# Mutating a minibinder against a Caproiciproducens HPr protein

Target, an HPr family phosphocarrier protein: MVQVRVMDRNGLHARPASRIAGIALAHPGAVYLEKDGVRCNAKKVMEIMGFNFIYGDLVSVIAPGRSGDQVEKSIGSVIMSSEDH

Starting minibinder, 67 residues: SEEEAAALLKAVEEYGGENGEELVELLKKNPRFLRLLIDFYRDMGDRMTPEEKKEFFKEFYDFVKRQ

Computed backbone of the complex, before any changes:
């Protein structure tokens, strides 16, 4: 798993949530985001948005199984990204 | 684009299930929701199975109804 901090001041709003879901959907195995011991399905954009991931939150990216490390790193990069670029 | 909007609304009709017709009407009346759904489908549409599309449109319908 990979742990990263949400660095976008607006949290995981529609745009980063959509990118996360797209990466997760391309992966054949399960992909989760976890905060405070509660998991959400990273393949479901509406679940990500409803989970209230805010700036500064510490989030675990969990993709068990084969090639999960690459998905975890890719999604982790999106979570750490800021849209002020 | 108008082409993206037309293709999306056709997908909602095909995969939206019992609430699909109502969702189409809500999207036509609410340009911000239509834009949001176009943006989601652009990132996700080709990566979903038919069953995942049905669930996706149901969840989006529920989200719109809560607004």
């Amino acid at each position: 798993m990979v742990q990263v901090r949400v660095m976008d001041r607006n949290g995981l709003h529609a745009r980063p949530a959509s990118r996360i879901a797209g990466i997760a959907l391309a992966h054949p195995g399960a992909v989760y985001l976890e905060k405070d011991g509660v998991r959400c399905n990273a393949k479901k954009v509406m679940e990500i948005m409803g989970f209230n991931f805010i700036y500064g939150d510490l989030v675990s990216v969990i993709a068990p199984g084969r090639s999960g490390d690459q998905v975890e790193k890719s999604i982790g990069s999106v979570i750490m990204s800021s849209e002020d670029h | 684009s108008e082409e993206e909007a037309a293709a999306l609304l056709k997908a909602v009709e095909e995969y939206g299930g019992e609430n699909g017709e109502e969702l189409v009407e809500l999207l036509k009346k609410n340009p911000r929701f239509l834009r949001l759904l176009i943006d989601f489908y652009r990132d996700m549409g080709d990566r979903m199975t038919p069953e995942e599309k049905k669930e996706f449109f149901k969840e989006f319908y529920d989200f719109v109804k809560r607004q």

The site is mostly helical. One side runs from target Ala14 to Ala26, and the other presents hydrophobic Val45, Met46 and Met49 beside the loop residue Lys44. Binder helix 3 spans both sides, while helix 4 meets target Lys44, Val45 and Met46.

All structures and binding effects described here are computed predictions, not measurements. Each candidate is made from, and compared with, the working design, meaning the best binder so far.

## Phe40Thr + Asp43Leu

In binder helix 3, Phe40 rests against target Ala14, Ser18, Val45, Met46 and Met49, while Asp43 hydrogen-bonds to target Ser18. Together the mutations are expected to reduce affinity sharply. No reliable bound arrangement emerges; the loss of hydrophobic bulk, the hydrogen bond or both may be responsible.

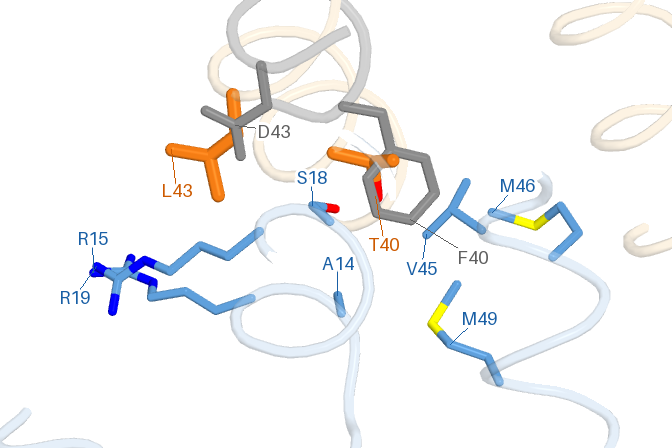
Phe40Thr + Asp43Leu, with old side chains gray, new ones orange and target residues, including Ser18, Val45 and Met46, blue. Each close-up shows one of several predicted models, with close polar atoms joined by dashes; some don't hold up in repeat predictions, and the text doesn't count them.

## Asp39Asn

Binder Asp39, in helix 3, only grazes target Ser18. Its neutral counterpart is expected to reduce affinity greatly. The binder can no longer be placed with confidence, which so marginal a contact does not explain.

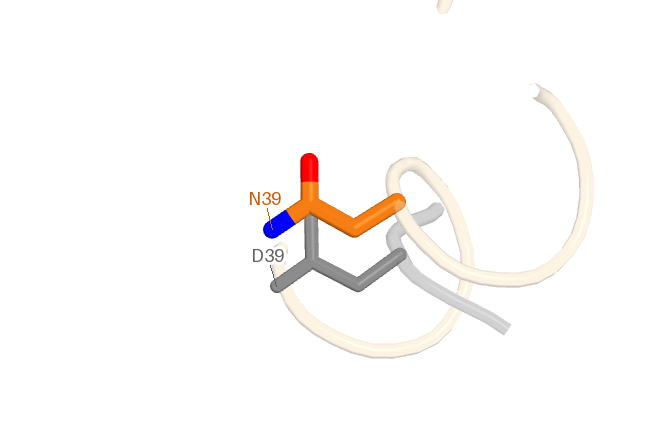
Asp39Asn overlaid on the working design's pose, with no target residue near enough to draw.

## Met44Ile

Binder Met44, in helix 3, lies against target Ala21, Leu25 and Val45. Isoleucine is expected to enhance affinity, and this candidate becomes the working design. Ile44 keeps those partners, and binder Phe56 now reaches target Met46. The stiffer, branched side chain may fill the hydrophobic patch with less freedom to lose on binding.

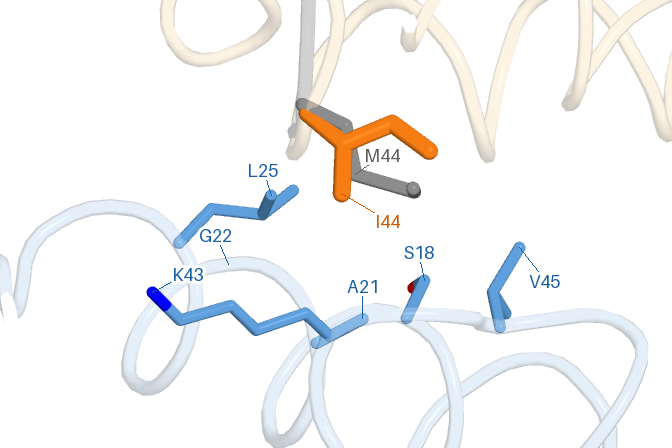
Met44Ile among target residues including Ala21, Leu25 and Val45.

## Glu52Ser

Binder Glu52, in helix 4, brushes target Leu25. Shortening it to serine is expected to reduce affinity. Ser52 has no lasting target contact, and binder Arg47 loses target Ala26, suggesting that glutamate helps position this edge of the interface.

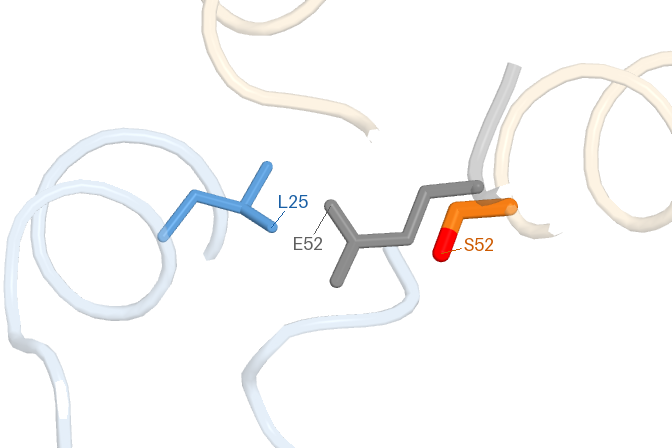
Glu52Ser beside target Leu25.

## Arg47Tyr

From helix 3, binder Arg47 hydrogen-bonds to the backbone of target Gly22 and lies along Gly22, Leu25 and Ala26. Tyrosine here is expected to reduce affinity. It retains target Leu25 and Ala26 but loses Gly22, and binder Ile44 loses target Val45. A rigid ring may follow this surface less well than a flexible chain.

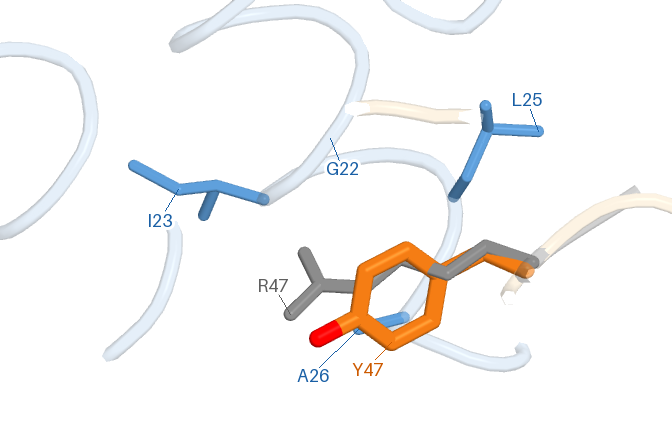
Arg47Tyr with target Gly22, Ile23, Leu25 and Ala26.

## Arg47Gly + Phe63Leu

This candidate removes the binder side chain covering target Gly22, Leu25 and Ala26, and shrinks helix 4's Phe63, which touches target Met46. A large reduction in affinity is expected.

Leu63 still meets target Met46, but Gly47 only skims target Leu25. Binder Ile44 and Phe56 lose target Val45 and Met46, respectively, and binder Glu59 loses its salt bridge to target Lys44. Glycine may loosen helix 3, though neither mutation is tested alone.

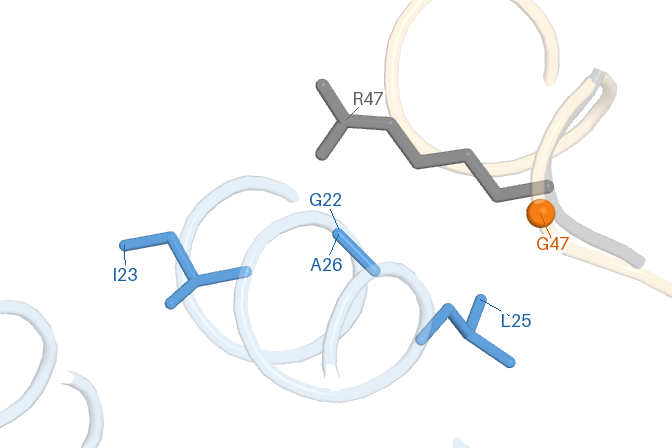
Arg47Gly with target Gly22, Ile23, Leu25 and Ala26.

## Phe40Tyr + Ile44Val

Binder Phe40, which bridges both sides of the site, gains a hydroxyl, while Ile44, against target Ala21, Leu25 and Val45, loses a carbon. The pair is expected to reduce affinity severely, and no dependable complex is predicted. A buried hydroxyl or an underfilled patch could each contribute.

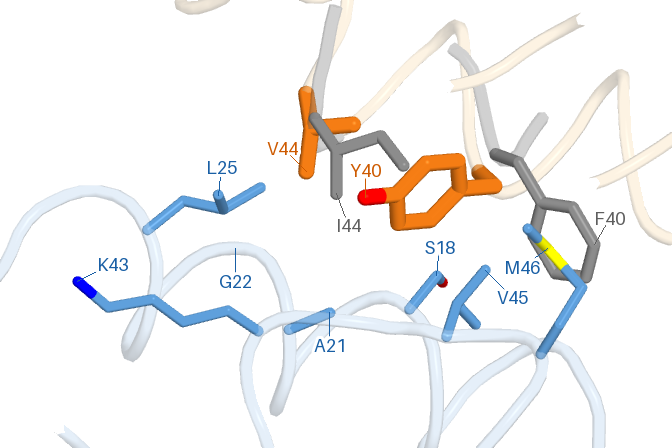
Phe40Tyr + Ile44Val with target residues including Ser18, Ala21, Leu25 and Val45.

## Phe40Arg

Arginine replaces the binder ring touching target Ala14, Ser18, Val45, Met46 and Met49. Expected affinity falls steeply, and the binder's placement becomes uncertain. This largely nonpolar patch probably cannot compensate for burying a charge.

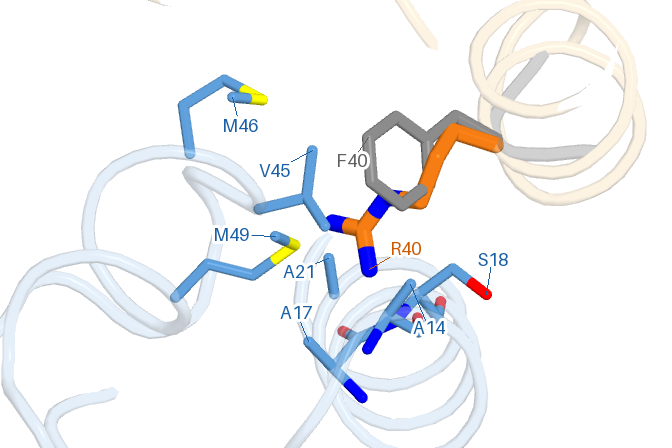
Phe40Arg overlaid on the working design's pose, near target Ala14, Ser18, Val45 and Met46.

## Phe40Ile + Arg47Lys

Binder Phe40, in that same patch, becomes aliphatic, and lysine replaces the arginine bonded to target Gly22. The combination is expected to enhance affinity greatly and joins Met44Ile in the working design.

Ile40 keeps target Ala14, Ser18 and Val45 but gives up Met46 and Met49. Lys47 covers target Gly22, Leu25 and Ala26 without the hydrogen bond, and binder Asp43 gains target Arg19. Smaller side chains may let helix 3 settle better, but the contacts do not clearly explain the gain, and neither mutation can be credited separately.

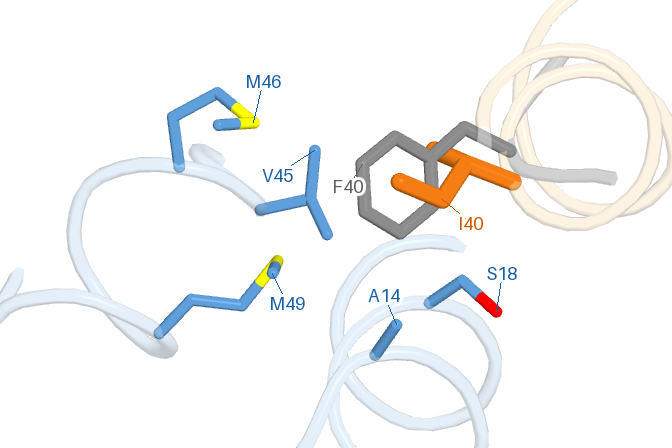
Phe40Ile with target Ala14, Ser18, Val45, Met46 and Met49.

## Asp43Glu + Phe63Tyr

Binder Asp43 hydrogen-bonds to target Ser18 and touches Arg19, while binder Phe63 meets target Met46. With both mutated, expected affinity is about the same, so the working design stands. The new residues keep these neighbours, which may explain the tolerance, although the hydrogen bond disappears.

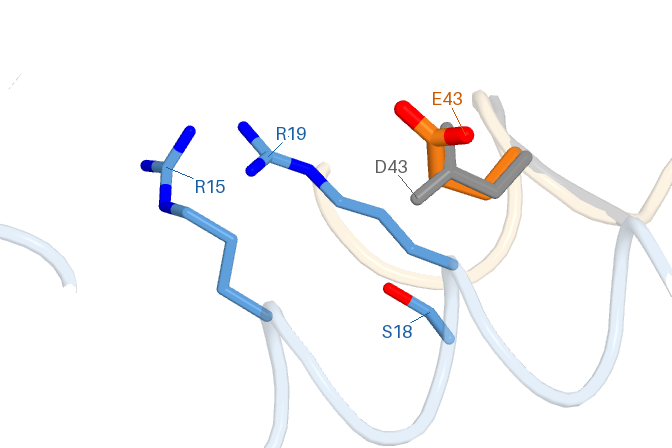
Asp43Glu with target Arg15, Ser18 and Arg19.

## Ile40Asp + Phe63His

Polar residues replace binder Ile40, against target Ala14, Ser18 and Val45, and binder Phe63, against target Met46. This is expected to reduce affinity drastically, leaving no trustworthy binding geometry. Burying a charge at position 40 is a plausible cause, as with arginine, but histidine may contribute.

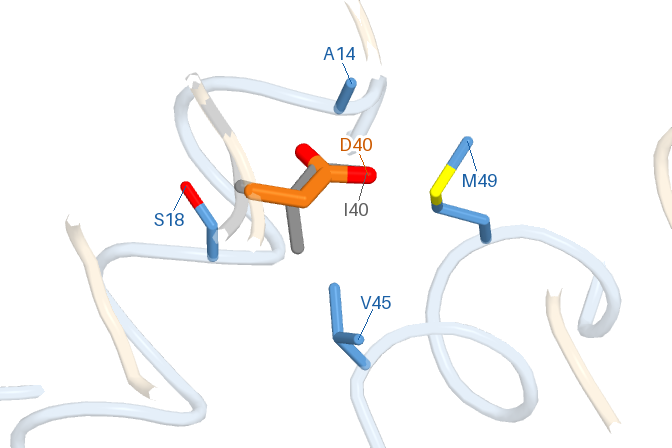
Ile40Asp overlaid on the working design's pose, with target Ala14, Ser18, Val45 and Met49.

## Phe60Tyr

In helix 4 of the working design, Phe60 contacts target Met46. Tyrosine is expected to leave affinity essentially unchanged and is not adopted. The contact persists, presumably because the aromatic ring does.

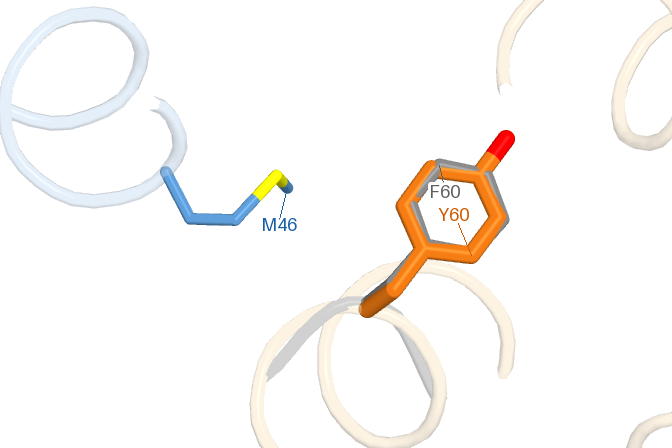
Phe60Tyr beside target Met46.

## Glu52Met + Phe63Val

Both mutations lie in binder helix 4, where Glu52 grazes target Leu25 and Phe63 touches target Met46. They are expected to reduce affinity. Met52 sits more fully against target Leu25 and Val63 retains target Met46, but binder Glu59 loses its salt bridge to target Lys44. That loss may outweigh the added packing; which mutation causes it is unresolved.

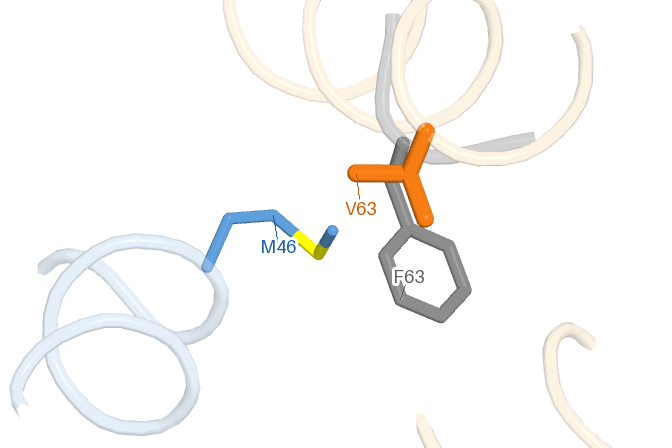
Phe63Val beside target Met46.

## Lys10Ala + Glu55Asp

Binder Lys10, in helix 1, has no persistent target contact, whereas Glu55, in helix 4, forms a salt bridge with target Lys44. No appreciable affinity change is expected, and neither mutation is kept. Ala10 stays out of the interface and the shorter Asp55 scarcely reaches target Lys44, suggesting that this bridge is dispensable.

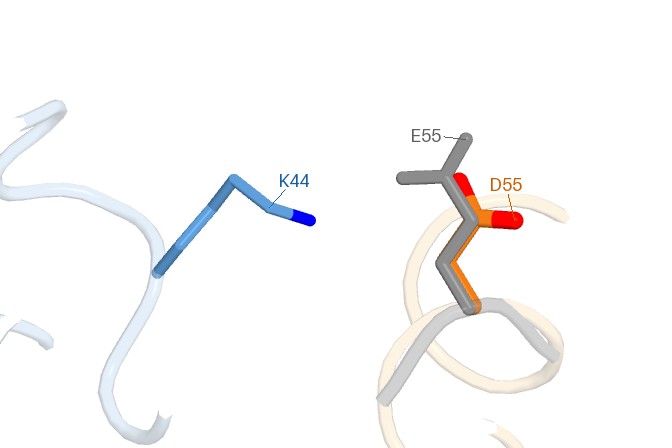
Glu55Asp beside target Lys44.

## Glu55Asp + Asp62Glu

Binder Glu55, paired with target Lys44, is shortened again, while helix 4's Asp62, which lacks a stable target partner, is lengthened. Predicted affinity holds roughly level, and the working design stays. The bridge again lapses, Glu62 remains unengaged, and binder Phe63 gains target Met49. Binder Glu59 may be partner enough for the lysine.

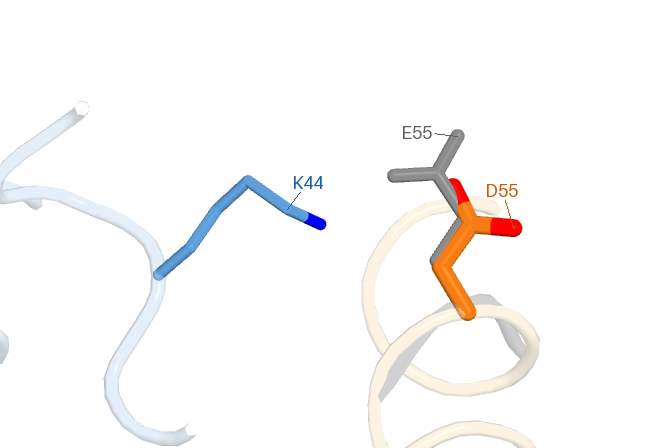
Glu55Asp and target Lys44.

## Asp43Glu

Binder Asp43, next to target Ser18 and Arg19, now changes alone. Glutamate is expected to make little difference to affinity and is not retained. It touches target Ser18 but loses the hydrogen bond and the Arg19 contact, so neither appears essential.

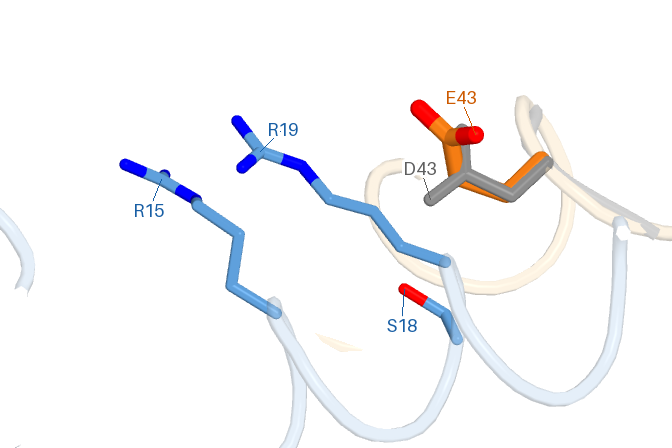
Asp43Glu near target Arg15, Ser18 and Arg19.

## Phe60Met

A flexible chain replaces the ring of binder Phe60 against target Met46. The mutation is expected to reduce affinity strongly. Met60 keeps that contact, but binder Met48 loses target Leu25 and binder Phe56 loses target Met46. Since tyrosine is tolerated, a ring here probably braces the surrounding interface.

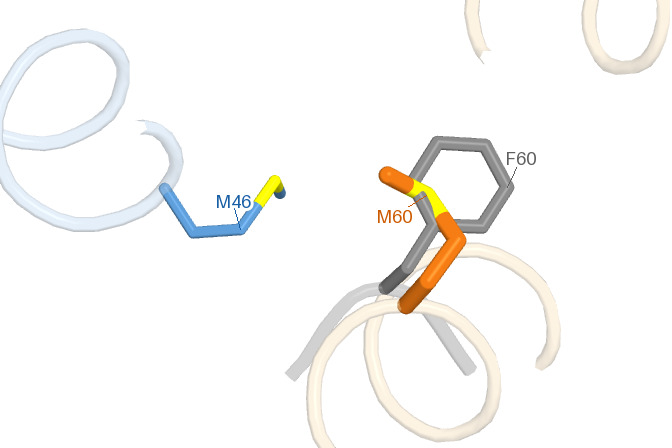
Phe60Met beside target Met46.

## Phe63Tyr

Binder Phe63, against target Met46, gains a hydroxyl. Affinity is expected to stay much the same, and the mutation is not carried forward. Tyr63 touches target Met46 and Met49, suggesting room for the hydroxyl but little benefit from it.

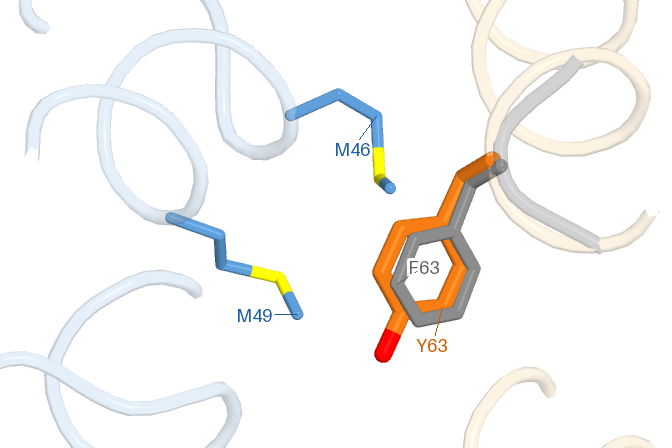
Phe63Tyr with target Met46 and Met49.

## Phe40Ile + Met44Ile + Arg47Lys

The best design overall carries these three mutations, which together are expected to enhance affinity greatly over the start. Its interface is predicted with confidence.

Final sequence: SEEEAAALLKAVEEYGGENGEELVELLKKNPRFLRLLIDIYRDIGDKMTPEEKKEFFKEFYDFVKRQ

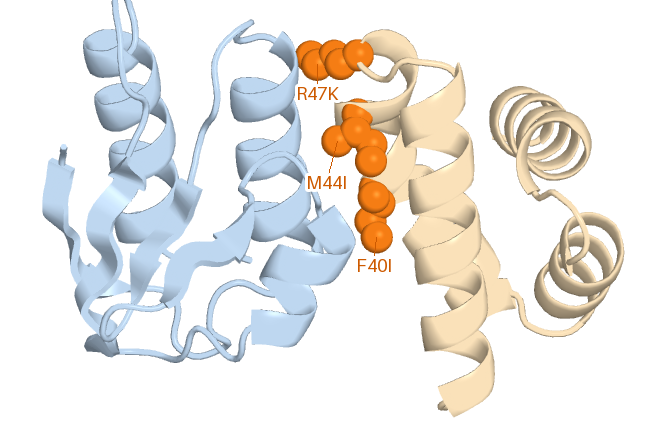
The final complex, with the target pale blue, the binder pale orange and the mutated side chains as orange spheres.

The predictions favor branched hydrophobic side chains on binder helix 3: Ile40 against target Ala14, Ser18 and Val45, and Ile44 against target Ala21 and Leu25. Alongside Ile40, they favor flexible Lys47 over target Gly22, Leu25 and Ala26, with the binder's loop residue Met48 also covering Leu25. Either acidic residue suits binder position 43, near target Ser18.

On helix 4, they favor aromatic rings at binder positions 56, 60 and 63 around target Met46, with tyrosine acceptable at 60 or 63. The salt bridge from binder Glu59 to target Lys44 looks more worth preserving than that from binder Glu55.

The predictions argue against charge at binder position 40, tyrosine at 47, methionine at 60, asparagine at 39 and serine at 52. Threonine or tyrosine at 40 and glycine at 47 are also suspect, though each appears only alongside another mutation.